Q: The target is the DNA processing protein DprA from Nostoc: MPTHRRSHIITDLQLELAFSRAEQVLEEHDKAGIKVIGIDDPEFPPQLRTIANPPSVLYVKADINCLKPERSVAVIGTRQPTDYGKRTADRIDQRFAEQGLIVVSGLAQGCDTVGHQGCLEGKGRTVAVLAHRLDRIYPAENRELAQRIVEQSGYLVSEYSIVNNKLFKNQ

The starting design is a 68-residue minibinder: SAQELIDRLGRKYPHPVSLLERLGFADASVRIVDEDEDEELDDDELEEMIEELEEAVMAVFEERRRRQ

Predicted starting complex, target first:
């Protein structure tokens, strides 16, 4: 027998609980100044809809609308660069910023940090894609950098809600 | 510890920025490789390399625009 009849009764109760939870999630994010962008919203980046396993929801902290960057370049590298690696990353990202490119990185220690800083020094916009909830900044020494990114017309984006973040509950 | 495991997995799987690349958020990507004992570029050579890299990245944007 298909589970539709049991699922229908459980689904109706689950739908009521899901709507209540969804309202709570939206309220908590609104209180935290975090935008919630669903896959069907016009702000959702269209190229992300077509990848394998697209995220259903994005969480964004920004002073401006989260628009798809027209000319963006991800700059990544080691968390432990040499002095030469730091100088190289800084020069590359500063040059990209001067050419109007939006630098995208992950706010990690090392090349990510240097790249975000170089882009900001070049008066560019930069985007941080984070693997954690947006009401926290990790590593802690990048809290001011994250604030600078938002203040300079960039944004922070994550797939993780500030409600029920499994990455910080897994032990 | 969980942090030690995460660090080891980070070496095997690229940092979260590579997840960003897999998600297709950026139009192009540059990976900075901090190579072993190869000679470092001086300032003039570095600027030439950066100009070449910039031109390569711009060519990617132009090619994508033509295909739209």
């Amino acid at each position: 027998m298909p589970t539709h009849r049991r699922s229908h009764i459980i689904t109706d109760l689950q739908l009521e609980l899901a709507f209540s939870r969804a309202e709570q999630v939206l309220e908590e994010h609104d209180k935290a100044g975090i935008k919630v962008i669903g896959i069907d919203d016009p702000e959702f980046p269209p190229q992300l809809r077509t990848i394998a396993n697209p995220p259903s929801v994005l969480y964004v902290k920004a002073d401006i609308n989260c628009l798809k960057p027209e000319r963006s370049v991800a700059v990544i590298g080691t968390r432990q660069p040499t002095d030469y690696g730091k100088r190289t990353a800084d020069r590359i990202d500063q040059r990209f910023a001067e050419q109007g490119l939006i630098v995208v990185s992950g706010l990690a220690q090392g090349c990510d940090t240097v790249g975000h800083q170089g882009c900001l020094e070049g008066k560019g916009r930069t985007v941080a894609v984070l693997a954690h909830r947006l009401d926290r900044i990790y590593p802690a020494e990048n809290r001011e950098l994250a604030q600078r990114i938002v203040e300079q017309s960039g944004y922070l984006v994550s797939e993780y809600s500030i409600v029920n973040n499994k990455l910080f509950k897994n032990q | 510890s969980a942090q030690e495991l995460i660090d080891r997995l980070g070496r095997k799987y690229p940092h979260p920025v590579s997840l960003l690349e897999r998600l297709g958020f950026a139009d192009a990507s540059v990976r900075i490789v901090d190579e072993d004992e190869d000679e470092e570029l001086d300032d003039d050579e570095l600027e030439e390399m950066i100009e070449e890299l910039e031109e390569a990245v711009m060519a990617v944007f132009e090619e994508r625009r033509r295909r739209q």

Where does it sit?

A: The binder's second strand pairs with the target strand running from S72 to I76. The loops on either side reach target L48, V127 and Y84, while the binder's second helix lies against the target helix bearing R91, R95 and F96. All structures and effects here are computed predictions, with no binding measurements behind them.

Q: What's the verdict on V17A with E21K?

A: No real change in predicted binding, so the start remains the running best. Binder V17, in the first strand, packs on target I76, and loop residue E21 grazes it. Neither replacement holds a contact, suggesting these are dispensable.

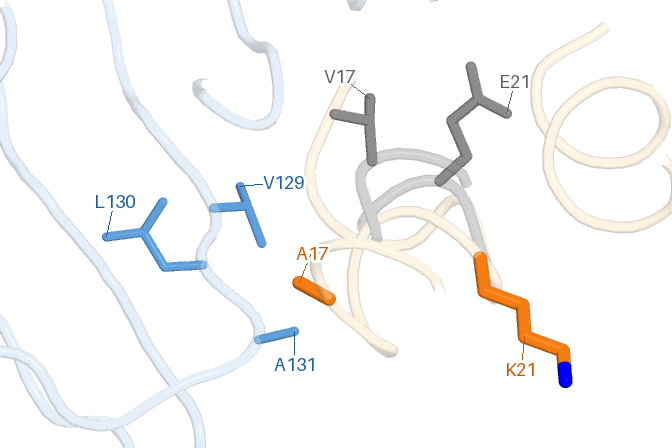
V17A and E21K near target V129, L130 and A131, with the old binder overlaid on the new pose, old side chains gray, new ones orange and target residues blue. Here and below, any dashes link polar atoms that lie close in one sampled model; the discussion ignores those that don't recur across predictions.

Q: Is F61L deleterious?

A: No, it is predicted to be neutral and is not kept. In the binder's second helix, phenylalanine packs on target R71, S72 and L101. Leucine only brushes them, while binder L19 and R22 gain contacts elsewhere.

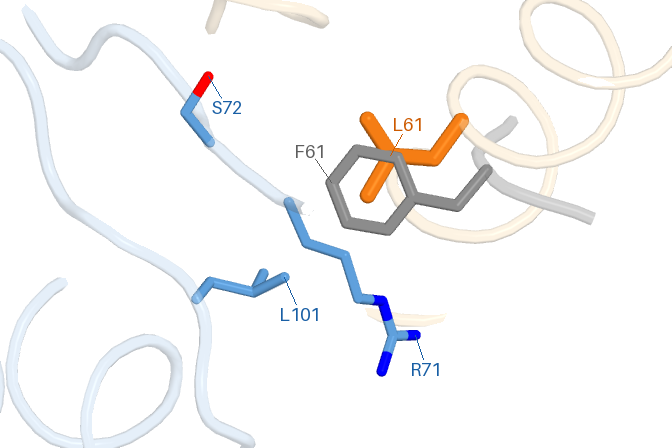
F61L beside target R71, S72 and L101.

Q: Will A2D with H15R let the binder engage more strongly?

A: No, about as strongly in the model, so neither stays. Position 2, in the first helix, has no steady contact either way. Loop residue 15 trades a glancing touch on target D112 for packing on I76.

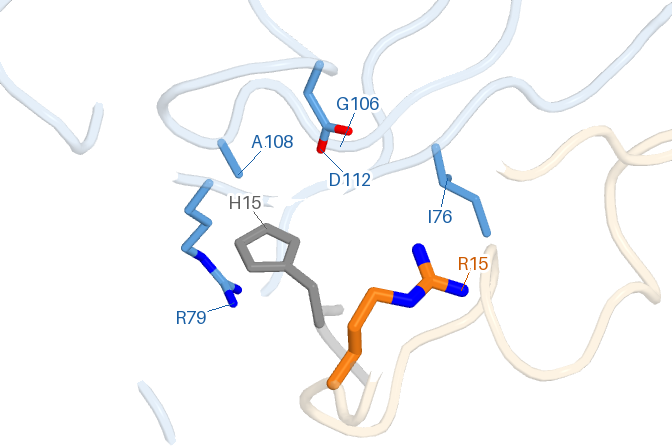
H15R among target I76, R79 and D112.

Q: Does I32Q with E40F leave binding unchanged?

A: No, predicted binding goes down, and both are rejected. Binder I32 packs on target V75, A89 and C111 from the paired strand, and loop residue E40 rests on target Y84. The variant cannot be placed reliably. Burying a polar amide in that hydrophobic pocket is a plausible cause, though the mutations are not separated.

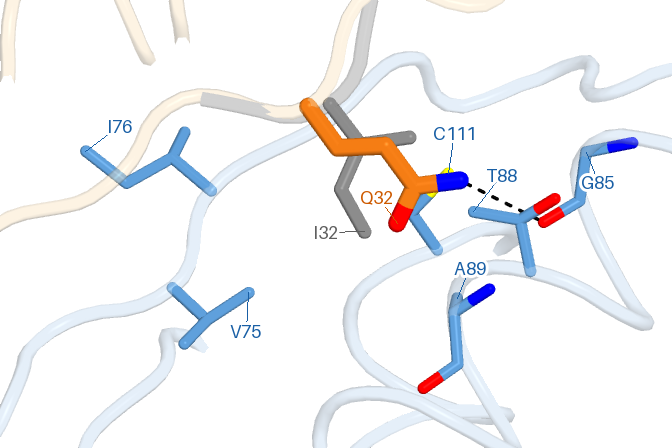
I32Q with target V75, A89 and C111.

Q: Against the running best, does S29V with E51D improve binding?

A: Yes, predicted binding improves, making this the running best. On the paired strand, serine barely reaches target V73 and A74, whereas valine, a natural strand former, packs on A74. In the second helix, aspartate turns a faint contact with target R95 into a salt bridge. Either could be responsible.

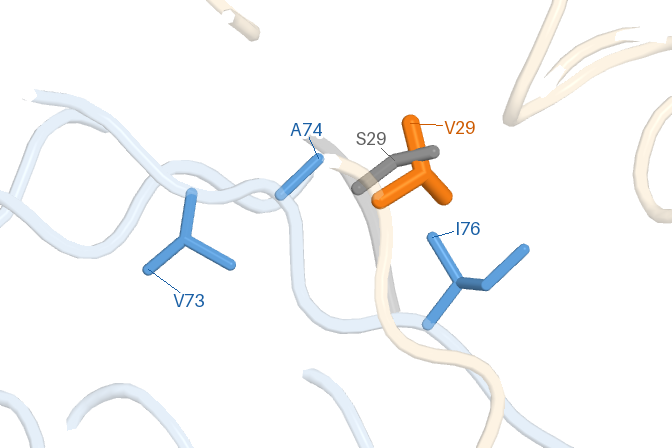
S29V beside target V73, A74 and I76.

Q: What's the verdict on F61I?

A: Favorable: stronger predicted binding, and it is carried forward. Isoleucine keeps target R71 and L101 but releases S72, while binder A26 and V57 gain packing on target V73. Its compact, branched shape may seat the helix better than phenylalanine, or than leucine with its looser contacts.

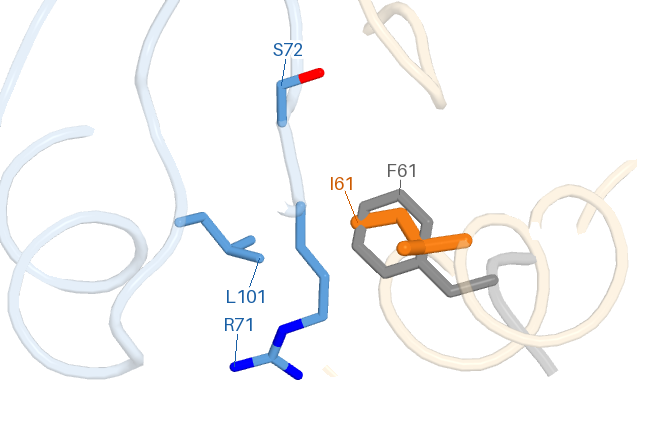
F61I beside target R71, S72 and L101.

Q: Is L20Y with E40W deleterious?

A: No, the model finds it neutral, and the running best stands. Tyrosine extends binder loop position 20 from target V129 to I76, V104 and S105. Tryptophan adds target T82 to Y84. The broader packing brings no evident advantage.

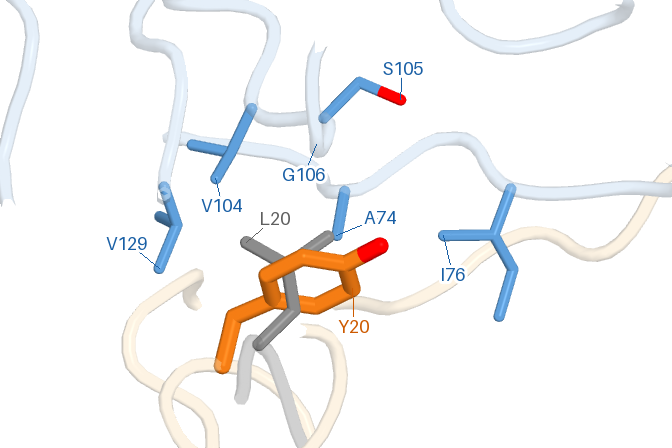
L20Y among target I76, V104, S105 and V129.

Q: Will E40D with D51E let the binder engage more strongly?

A: No, less strongly by prediction, so both are dropped. Binder D40 still packs on target Y84, but restoring glutamate at 51 loses the salt bridge to target R95, and binder E54 stops packing there. That may matter, although the shorter residue 40 could also contribute.

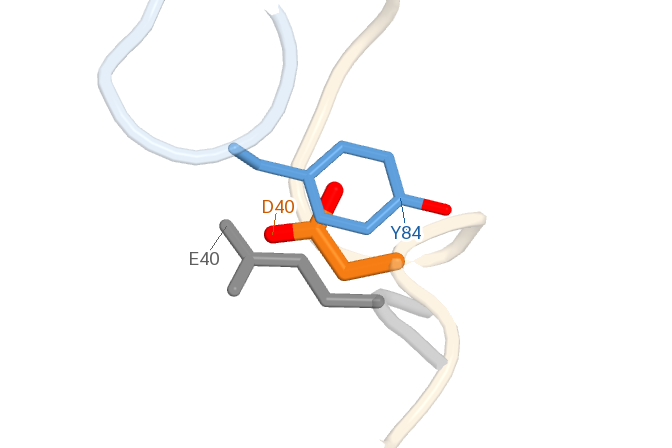
E40D beside target Y84.

Q: Does F25L leave binding unchanged?

A: Yes, essentially unchanged in the model, and it is not adopted. This binder loop phenylalanine packs on target P45, L48, V129 and V157. Leucine retains only P45, but a new backbone hydrogen bond to target S72 may compensate.

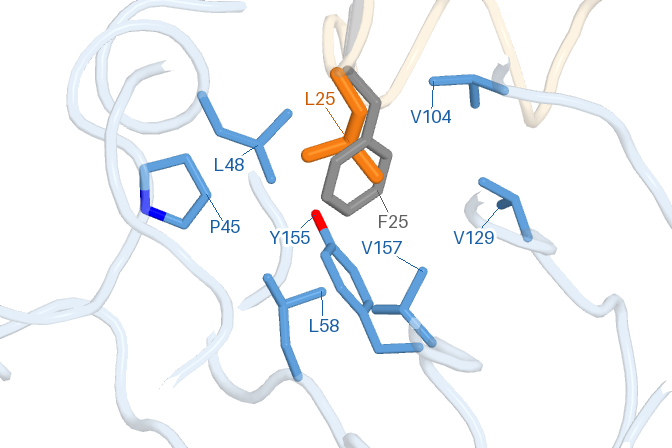
F25L among target P45, L48, V129 and V157.

Q: Does A26L improve on the running best?

A: No, predicted binding declines, so alanine stays. Just before the paired strand, it nestles against target S72, V73, A74 and V104. Leucine keeps only A74 and V104, and binder A28 loses its backbone hydrogen bond to target S72. The extra bulk probably pries the strands apart.

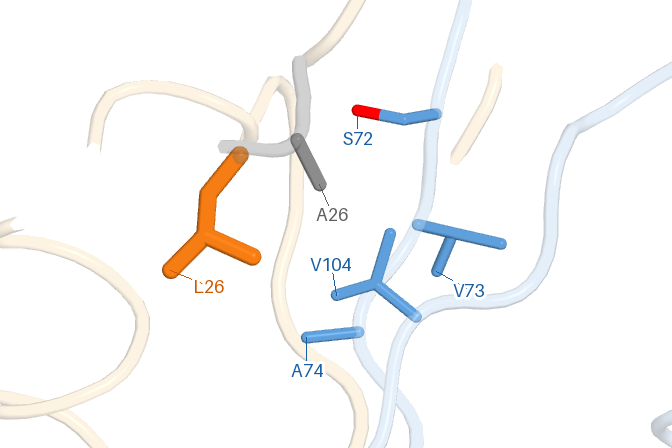
A26L with target S72, V73, A74 and V104.

Q: What's the verdict on E35K?

A: Indifferent: predicted binding holds level, and it is set aside. The loop glutamate has no steady partner. Lysine packs on target Y84, and binder D34 gains a hydrogen bond to the backbone of target G85, without apparent benefit.

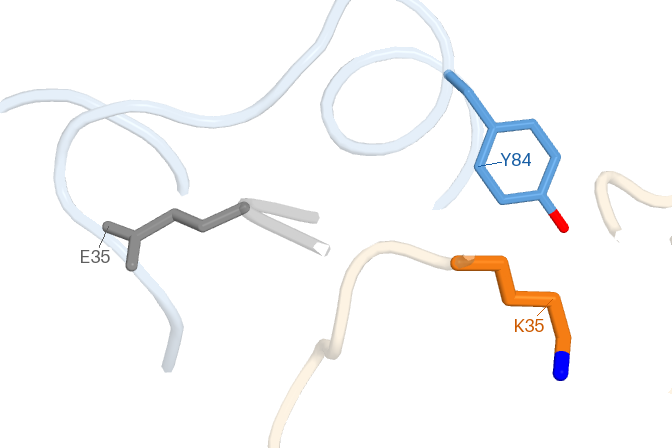
E35K near target Y84, with the old binder overlaid on the new pose.

Q: Is R22Q with E40Q deleterious?

A: No, it is computed to be neutral, and neither is kept. Binder loop residue 22 gives up a salt bridge to target E159, while glutamine at 40 still packs on target Y84. Neither charge seems essential.

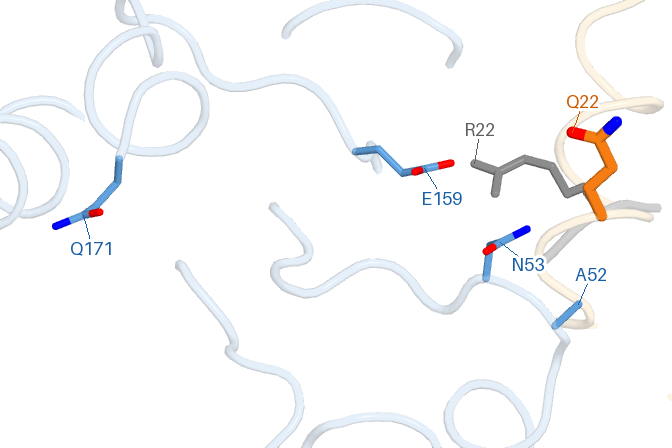
R22Q near target A52, N53 and E159.

Q: Will L23F with E35P let the binder engage more strongly?

A: Yes, more strongly in the model, and this becomes the running best. Loop residue 23 goes from grazing target L48, P55, V129 and E159 to no steady contact. Proline packs on target Y84, and binder D34 bonds to the G85 backbone. Lysine at 35 makes those same contacts without a gain, so loop stiffening by proline, or an indirect effect of F23, may be the difference.

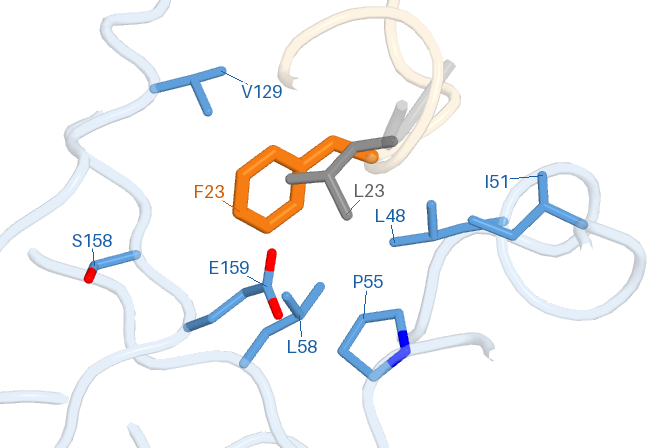
L23F near target L48, I51, P55 and V129.

Q: Does R22L with D43Y leave binding unchanged?

A: No, predicted binding falls sharply, and both are discarded. Binder residue 22, without a steady contact in the running best, now packs on target A74 and I76. In the second helix, tyrosine replaces a salt bridge to target R87 with packing alone. Binder E21 also approaches the like-charged target E159, and binder F25 loses target V104 and Y155. The lost bridge and a shifted loop are both suspects.

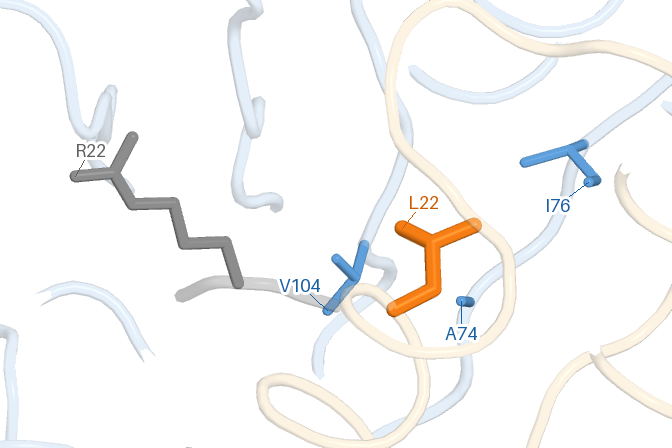
R22L near target A74, I76 and V104, with the old binder overlaid on the new pose.

Q: Does L46A with E47F improve on the running best?

A: No, predicted binding declines, and neither is retained. In the second helix, binder L46 packs on target T88, and E47 forms salt bridges with target R91 and R95. Alanine only skims R91, and phenylalanine hardly reaches either arginine. Lost packing and lost charge pairing may both count.

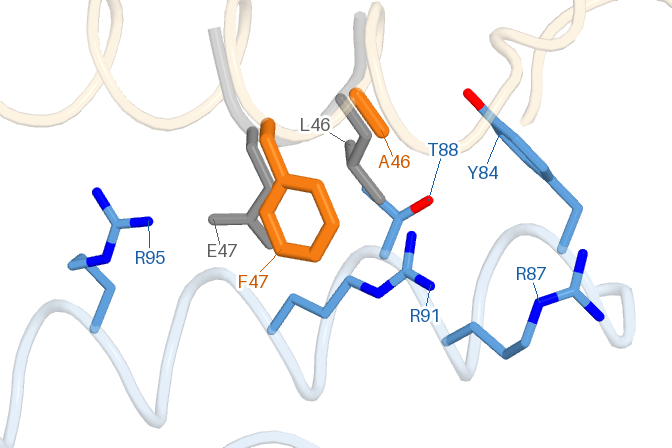
L46A and E47F facing target T88, R91 and R95.

Q: What's the verdict on P16V with V33K?

A: Favorable: binding is predicted to strengthen, and both join the running best. These binder loop positions start without steady contacts. Valine just brushes target Y84 and T88, and lysine has no partner. Binder F25 gains a backbone hydrogen bond to target Q47, and binder D34 packs on target P81, but the contacts do not clearly explain the gain.

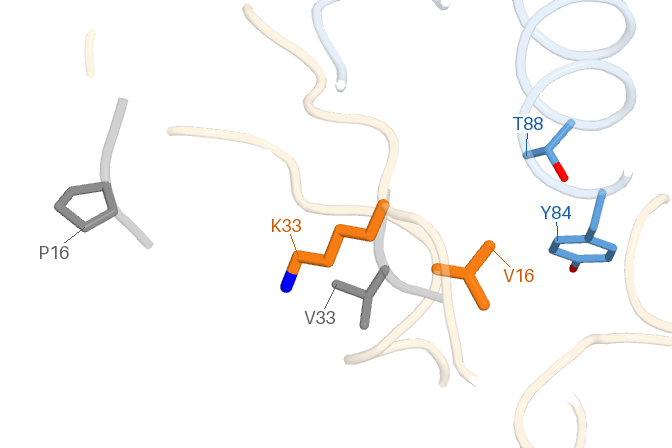
P16V and V33K with target Y84 and T88, the old binder overlaid on the new pose.

Q: Is E40D on its own deleterious?

A: Yes, it is predicted to be, so glutamate stays. Aspartate still packs on target Y84, but binder D34 loses its hydrogen bond to the target G85 backbone. Since glutamine and tryptophan are tolerated in paired mutations, reach may matter more than charge here.

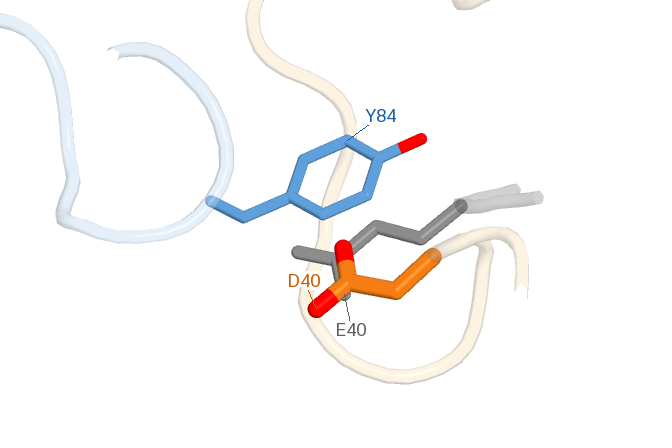
E40D beside target Y84.

Q: Will F23L with F25L let the binder engage more strongly?

A: No, less strongly in the model, so both phenylalanines remain. Binder residue 23 loses a light touch on target I51. Residue 25 exchanges target V104, V127, V157 and the Q47 hydrogen bond for P45 and L48. F25L alone is neutral in an earlier design, so the cost may come from position 23 or the changed surroundings.

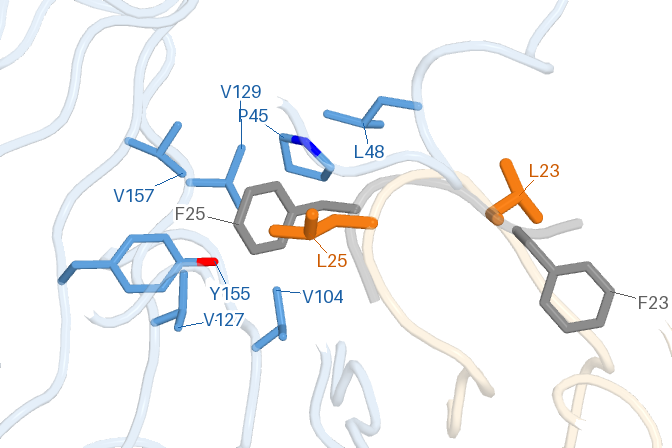
F23L and F25L near target P45, L48, V104, V127 and V157.

Q: Does D27N with M58F leave binding unchanged?

A: Yes, unchanged by prediction, and neither is taken up. Asparagine preserves the binder loop's hydrogen bonds with target S72 and adds further contact there. In the second helix, phenylalanine covers target R71, Q99 and L101 just as methionine does, though binder I61 loses L101.

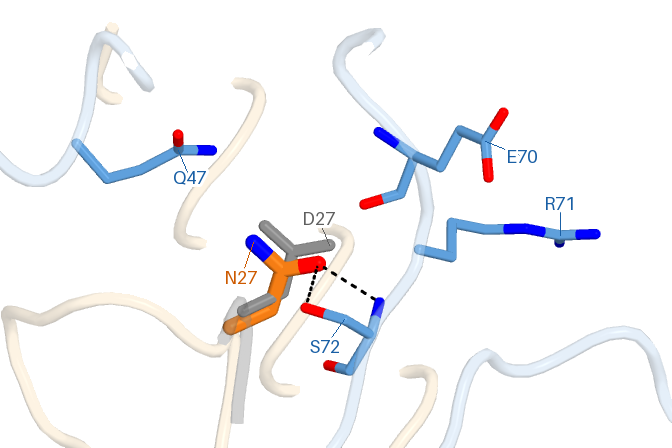
D27N near target R71 and S72.

Q: Which design is best overall?

A: The one carrying P16V, L23F, S29V, V33K, E35P, E51D and F61I. It is predicted to bind far better than the start, with a confidently modelled interface.

Its sequence is: SAQELIDRLGRKYPHVVSLLERFGFADAVVRIKDPDEDEELDDDELEEMIDELEEAVMAVIEERRRRQ

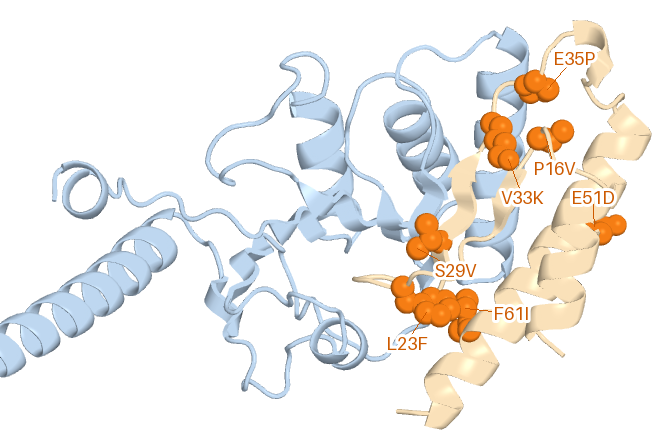
The final complex, with the target pale blue, the binder pale orange and side chains that differ from the start as orange spheres.

Q: What does this target want from a binder?

A: The predictions favor backbone pairing of binder residues 27 to 32 with target S72 to I76, supported by a small A26 and hydrophobic side chains at 25, 29 and 32. In the following loop, binder D34 bonds to target T82 and G85, while P35 and a side chain longer than aspartate at 40 rest on target Y84.

Along the second helix, they favor acids at binder 43, 47, 51 and 54, facing the target's arginines. Hydrophobic residues at 46, 50, 53, 57 and 58 cover the target surface around R91, I92, F96 and L101, with isoleucine preferred at 61.

Avoid leucine at binder 26 and aspartate at 40, each predicted to weaken binding on its own. A polar residue at 32 and aromatics replacing the acids at 43 or 47 also look risky, although that evidence comes only from paired mutations.